Designing a minibinder against an Entamoeba Arf GTPase-activating protein

The target is a putative Arf GTPase-activating protein from Entamoeba.

Target sequence: MSEQPIDQTSFFSKEMEEPENQKCFDCGKNNPTWCSLNNGVYLCMNCAGIHRSYGVHISFVRSLTLDNFKPQQLVMMRLGGNKRAKEYFDIHPFDPPTYCVKYDCESADMYRRILKRKTCEETGEEYIEPPPWRPTRRMEINNNRPIVGGGTAISPDEIMSRRSNHCCSCCVIS

Starting binder sequence: MPSSEADLEYAKYILRVLEGGVDPENYFMGNFDDEIAYLKERLSPEDFAEFRERVERILAARAQ

Folding the sequences together gives this model.
């Protein structure tokens, strides 16, 4: 009988009744208005900005107020939430390799797969298993020296010491 | 630049999803274009061209 489209405003108002959703998952700042959809967590604007630098495979950022959510995206946020993420990561801590951002790690990858699979089960879409998690290909040549790649004009030192939009950028470690 | 094994595996994954008959806009939750752009940056031009052609063929087959 729940065939009606989920109203986005009412949905998030209800989700915010959970106290853990009232605080940014990463920094604890009150009243987050952003989320990482594929990680199922609510974030403040500043942490959402950091997540945008991770790349969409690691974190797909949405504004609760500025973006329209498809029904499948609302299902994903309902099956996730900060409380479930906290429970999961308390048992399976973030474990990024030294040069990877916090969410570029095996435990976070597994959580994203679990969340996607549960979402597909509820929406009726067939879940297709992604390839096993691997760090960016920069990891395979990490012999204590950064390696220049890509077609940018950025110097080798600049690319490997700090990065936006690259998994091999090690700006944030858990 | 040669394509990495990991990026080629990811391209094959995208193709498997599409071959499964899903709507890519729904399955990738509105970021399917970002998935294509990601592979365009990471695959060799030859591998990306082949990947794009296969994507187009799978989607065209649904239109029939």
């Amino acid at each position: 009988m729940s065939e009606q489209p989920i109203d986005q405003t009412s949905f998030f108002s209800k989700e915010m009744e959970e106290p853990e959703n009232q605080k940014c998952f990463d920094c604890g700042k009150n009243n987050p208005t952003w989320c990482s959809l594929n990680n199922g967590v609510y974030l403040c604007m500043n942490c959402a900005g950091i997540h945008r630098s991770y790349g969409v495979h690691i974190s797909f950022v949405r504004s609760l107020t500025l973006d329209n959510f498809k029904p499948q995206q609302l299902v994903m946020m309902r099956l996730g939430g900060n409380k479930r993420a906290k429970e999961y990561f308390d048992i399976h801590p973030f474990d990024p390799p030294t040069y990877c951002v916090k969410y570029d790690c095996e435990s976070a990858d597994m959580y994203r797969r679990i969340l996607k699979r549960k979402t597909c089960e509820e929406t009726g879409e067939e879940y297709i298993e992604p390839p096993p998690w691997r760090p960016t290909r920069r990891m395979e040549i990490n012999n204590n020296r950064p390696i220049v790649g890509g077609g940018t004009a950025i110097s080798p030192d600049e690319i490997m010491s700090r990065r936006s939009n690259h998994c091999c950028s090690c700006c944030v470690i858990s | 630049m040669p394509s990495s094994e990991a990026d080629l595996e990811y391209a094959k994954y995208i193709l498997r999803v599409l071959e499964g008959g899903v709507d890519p806009e729904n399955y990738f939750m509105g970021n399917f274009d970002d998935e294509i752009a990601y592979l365009k940056e990471r695959l060799s031009p030859e591998d990306f061209a082949e990947f794009r052609e296969r994507v187009e063929r799978i989607l065209a087959a649904r239109a029939q």

All structures and effects on binding here are computed, reflecting how a predictive model judges the interface, and none is measured.

Problem: What does M29G, in the loop after the binder's first helix, do to the starting design?

Solution: Predicted affinity is lower. Binder Met29 lies against target Leu37, Gln72, Gln73 and Met76, with a backbone hydrogen bond to Gln73. Glycine only grazes target Phe60, probably leaving a partly hydrophobic patch uncovered. The starting design remains the reference, the best design so far.

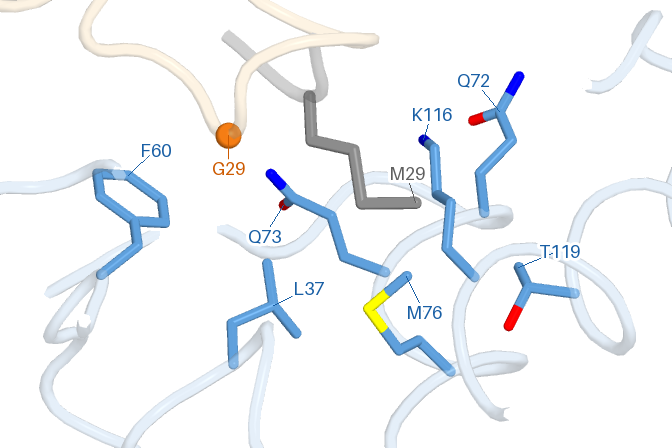
M29G near target Leu37, Gln73 and Met76, with the old side chain gray, the new one orange and target residues blue. Throughout, dashed lines are the polar contacts of just the one model drawn; the text counts only contacts that most of the models share.

Problem: How does the binder take E5D in its first helix together with Y27F in the loop?

Solution: The mutant ranks far worse and cannot be placed reliably on the target. Binder Glu5 has no lasting contact, whereas Tyr27 rests on target Lys116 and hydrogen bonds with it and with the Ile128 backbone. Losing the tyrosine hydroxyl may break the latter bond, though the aspartate could also contribute.

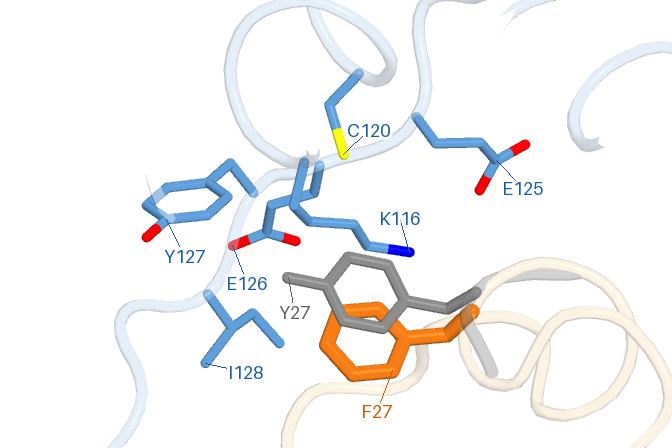
Y27F beside target Lys116, Cys120 and Ile128.

Problem: What happens when N31S shortens a polar side chain in the loop?

Solution: Predicted binding is improved, and this mutant becomes the reference. Binder Asn31 leans on target Phe60, while serine has no consistent partner. The binder shifts, and its Glu5 gains a salt bridge with target Arg134. The benefit may therefore come from how the whole binder settles.

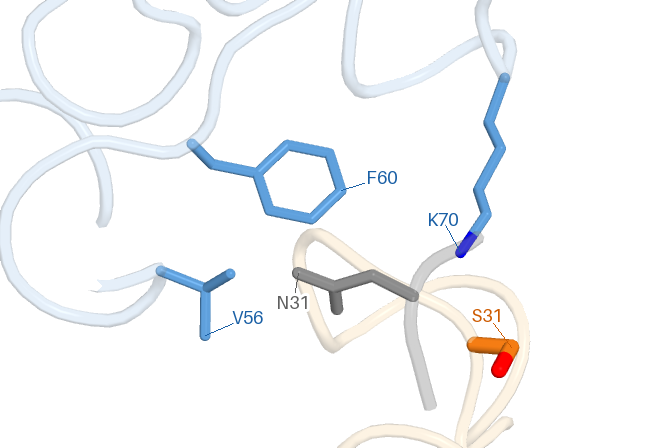
N31S near target Val56, Phe60 and Lys70.

Problem: What do Y13I and G20Y, both in the first helix, do together?

Solution: Predicted affinity is far lower, with no dependable binding position. Binder Tyr13 spans target Ile128, Glu129, Pro130 and Pro131, and isoleucine lacks the flat ring that suits prolines. A tyrosine replacing binder Gly20 might also crowd target Glu126, so the blame cannot be assigned.

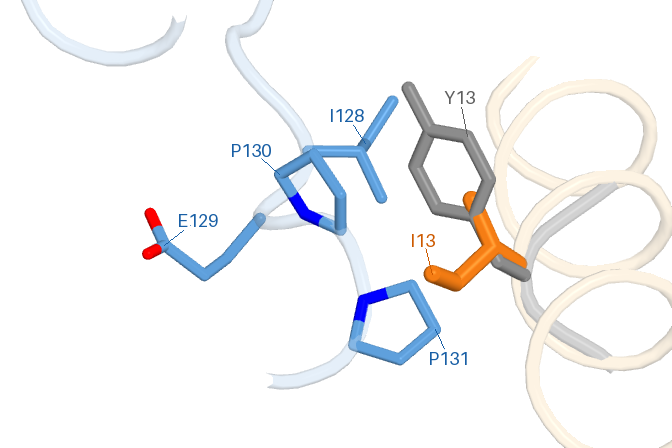
Y13I, overlaid on the reference pose, beside target Ile128 to Pro131.

Problem: With Ser31 in the binder, what is the effect of M29G?

Solution: It is predicted to be very damaging. In this reference, binder Met29 nestles among target Leu37, Asn38, Phe60 and Met76. Glycine keeps the backbone hydrogen bond to target Gln73 but gives up that packing, and the binder moves, losing the links from its Glu5 to target Arg134 and from its Glu35 to target His57. The backbone bond alone appears unable to anchor the loop.

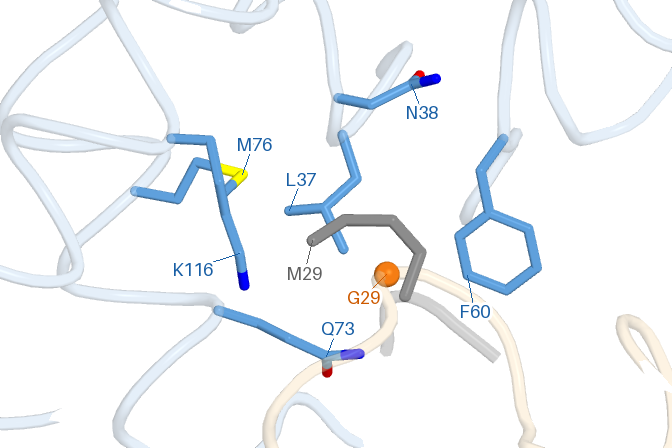
M29G among target Leu37, Asn38, Phe60 and Met76.

Problem: How does Y13R in the first helix fare alongside N26Y in the loop?

Solution: The pair ranks far worse. Binder Arg13 forms a salt bridge with target Glu126 and still meets Ile128, but abandons Glu129 and the prolines. Binder Tyr26 presses on target Lys70, Gln72 and Gln73, in a region where asparagine makes only light contact. The binder sits differently, and the new contacts apparently do not make up for the old arrangement.

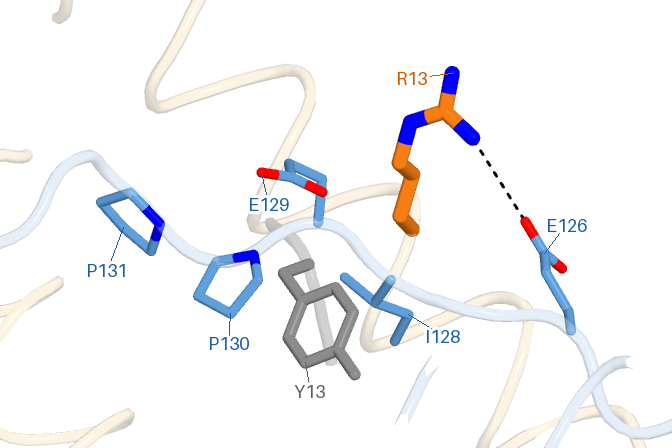
Y13R with target Glu126, Ile128 and Pro131.

Problem: And if Y13R is paired with the loop substitution G30A?

Solution: Predicted binding is sharply reduced, and the binder's placement is uncertain. The ring of binder Tyr13 is gone again, and alanine may restrict the loop where Gly30 makes a backbone hydrogen bond to target Lys70. Either could be responsible.

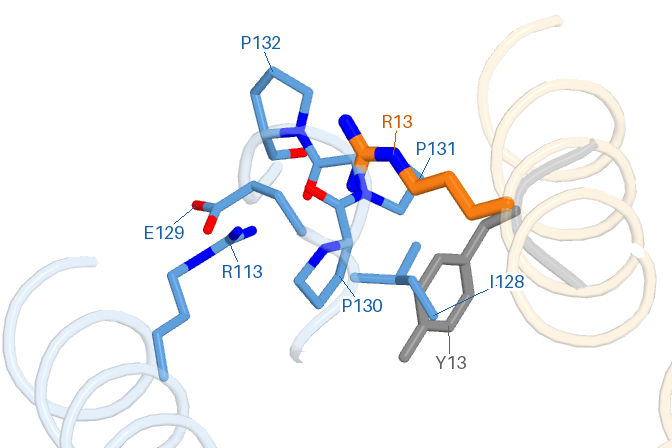
Y13R, overlaid on the reference pose, near target Ile128 to Pro132.

Problem: What comes of V22R in the loop plus R42M in the second helix?

Solution: This mutant ranks much worse. Binder Arg22 makes a salt bridge with target Glu126 and lies on Ile128, both of which valine only brushes, while position 42 has no stable contact either way. The binder shifts, its Glu25 and Asn26 gain polar contacts, and its Tyr27 lets go of target Lys116. New charge pairs may be poor compensation for disturbing that tyrosine.

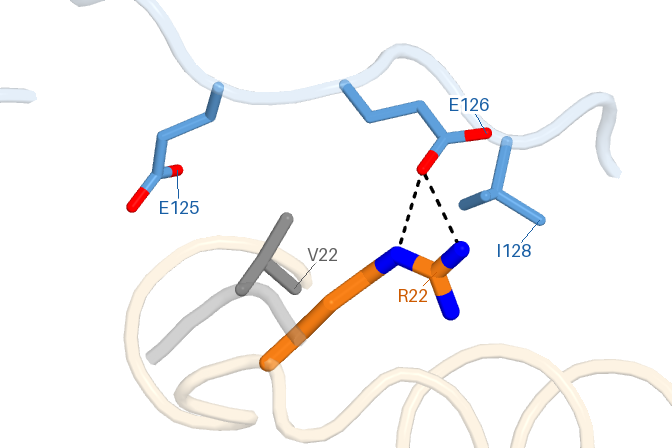
V22R beside target Glu125, Glu126 and Ile128.

Problem: How does the loop respond to M29L?

Solution: The substitution is predicted to be tolerated, ranking about level, and is not carried forward. Leucine retains target Asn38, Phe60 and Met76 and the backbone bond to Gln73, although the Leu37 contact and the salt bridge from binder Glu5 to target Arg134 disappear. A similarly sized hydrophobic side chain seems sufficient.

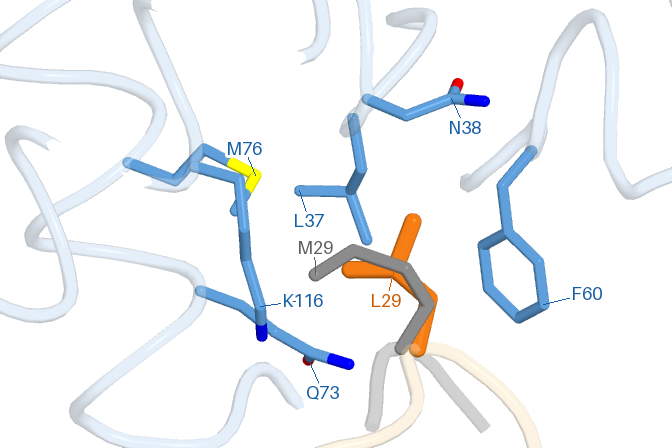
M29L among target Leu37, Asn38, Phe60 and Met76.

Problem: What follows from G20A in the first helix and V22I in the loop?

Solution: Predicted affinity is higher, and both join N31S in the reference. Binder Ile22 sits against target Glu125, Glu126 and Ile128, which valine scarcely reaches. Binder Ala20 lightly touches target Glu126 and Ile128, and binder Tyr27 gains contact with target Glu125. A little extra nonpolar bulk plausibly tightens the fit, though neither substitution is tested alone.

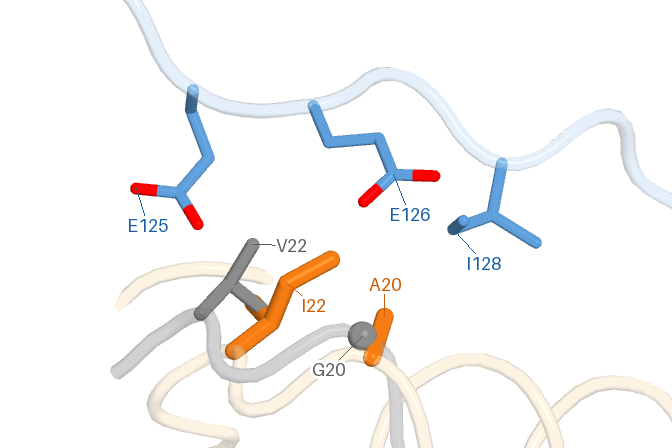
V22I and G20A beside target Glu125, Glu126 and Ile128.

Problem: Where do the loop substitutions I22Y and E25D leave the design?

Solution: It ranks far worse than the new reference. Binder Tyr22 hydrogen bonds to the backbone of target Glu126 but loses Ile128, and binder Asp25 lacks the backbone bond that Glu25 makes to target Lys70. The binder also shifts, so either the bulky ring or the shorter acid may be unseating the loop.

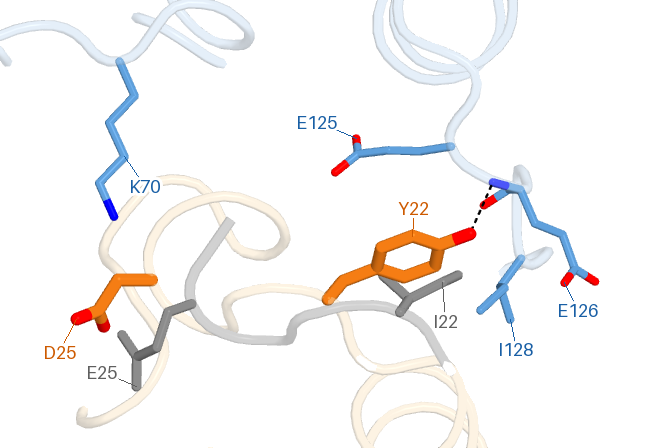
I22Y and E25D with target Lys70, Glu126 and Ile128.

Problem: What about I22M by itself?

Solution: Predicted binding is greatly reduced. Methionine still reaches target Glu126 and Ile128, but neither it nor binder Tyr27 rests on target Glu125. Hydrogen bonds to target His57 and Lys70 go too, despite added packing elsewhere. Since methionine and isoleucine are both hydrophobic, isoleucine's branched shape probably matters.

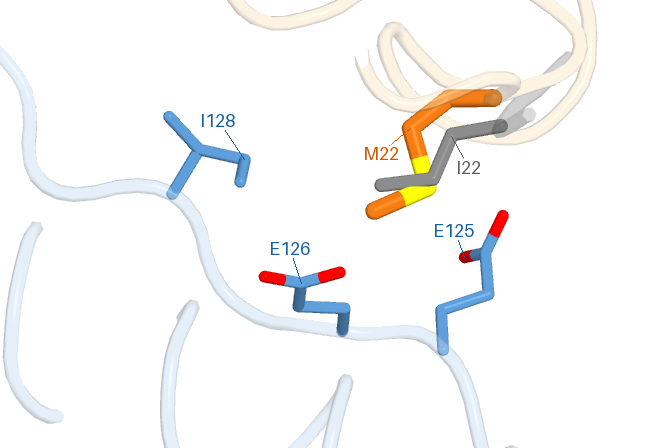
I22M near target Glu125, Glu126 and Ile128.

Problem: How does R16F in the first helix combine with I22V?

Solution: The combination is predicted to be highly damaging. Binder Arg16 hydrogen bonds to the backbone of target Glu129, which a phenylalanine side chain cannot do, and the ring merely skims Ile128. Binder Val22 holds only target Glu125, and the binder shifts. Both losses may count.

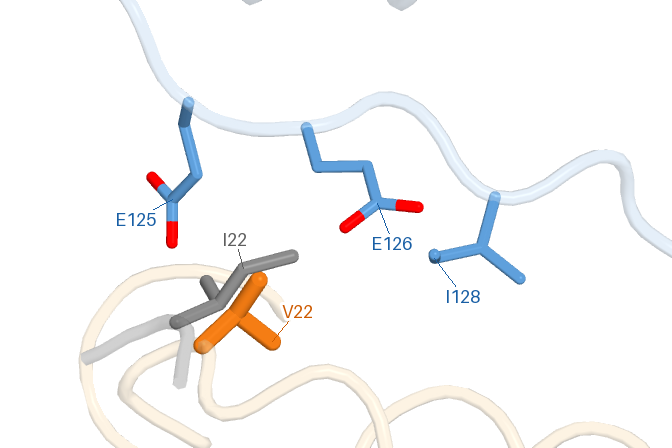
I22V alongside target Glu125, Glu126 and Ile128.

Problem: What does M29L do now that the binder carries Ala20 and Ile22?

Solution: Predicted binding is essentially unchanged, so methionine stays. Leucine covers the same target Leu37, Asn38, Phe60 and Met76 and adds a backbone hydrogen bond to Gln73. This patch again seems to accept either hydrophobic shape.

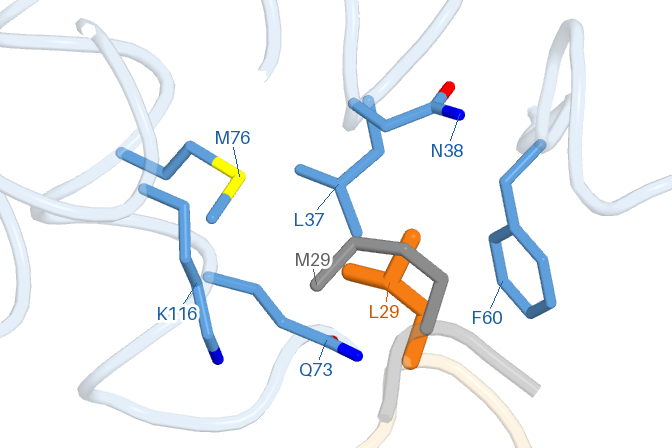
M29L against target Leu37, Phe60, Gln73 and Met76.

Problem: What is the result of V17I in the first helix with N26W in the loop?

Solution: Predicted affinity is much lower. Binder Ile17 meets target Ile128 just as valine does, while binder Trp26 spreads over target Gln72 and Glu125. The binder shifts, its Ile22 losing target Glu125 and its Tyr10 losing target His57. The large ring may displace useful contacts, but its effect is not isolated.

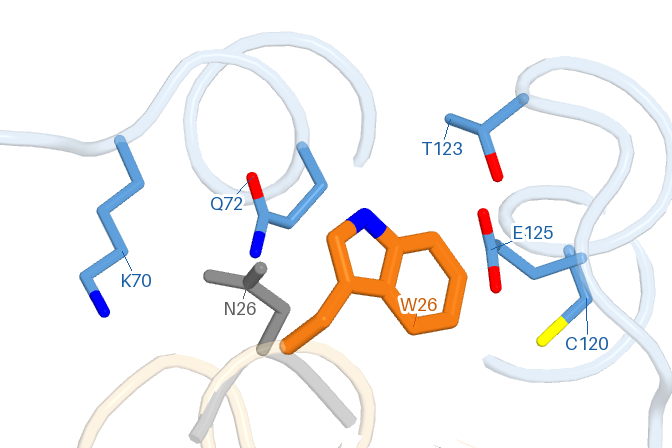
N26W near target Lys70, Gln72 and Glu125.

Problem: How does Y13E alone affect the design?

Solution: The mutant ranks far worse, and no reliable binding position emerges. Glutamate cannot match the broad ring of binder Tyr13 across target Ile128 to Pro131, and nearby target glutamates may repel it. This fits the poor showing of every mutant lacking that tyrosine.

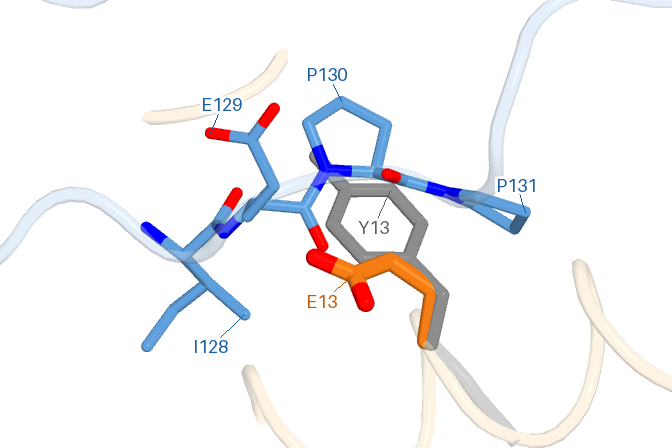
Y13E, overlaid on the reference pose, beside target Ile128 to Pro131.

The best design overall carries G20A, V22I and N31S. It ranks far better than the start, and its interface is predicted with confidence.

Final sequence: MPSSEADLEYAKYILRVLEAGIDPENYFMGSFDDEIAYLKERLSPEDFAEFRERVERILAARAQ

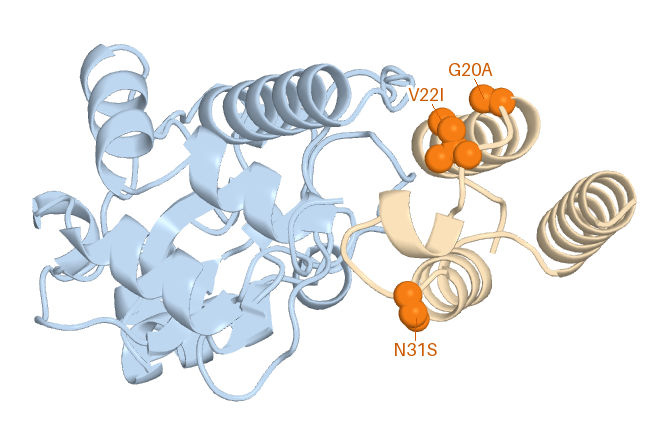
The final complex, with the target pale blue, the binder pale orange and the side chains from G20A, V22I and N31S as orange spheres.

The predictions favor a binder with an aromatic Tyr13 across target Ile128 to Pro131, and methionine or leucine at position 29 on the patch around target Phe60 and Met76. They favor a branched Ile22 against target Glu125, Glu126 and Ile128, accompanied by the binder's small Ala20 and Ser31. Binder Tyr27 and Arg16 hydrogen bond to the target backbone and look worth keeping, though each is changed only in a pair. Binder Tyr10, Glu35 and Tyr38 meet target His57, but their importance is untested.

The predictions disfavor glycine at binder position 29, glutamate at 13 and methionine at 22. Mutants that bring large rings into loop positions 22 or 26, or arginine into 22, also rank poorly, which suggests preserving the existing fit before reaching for new contacts.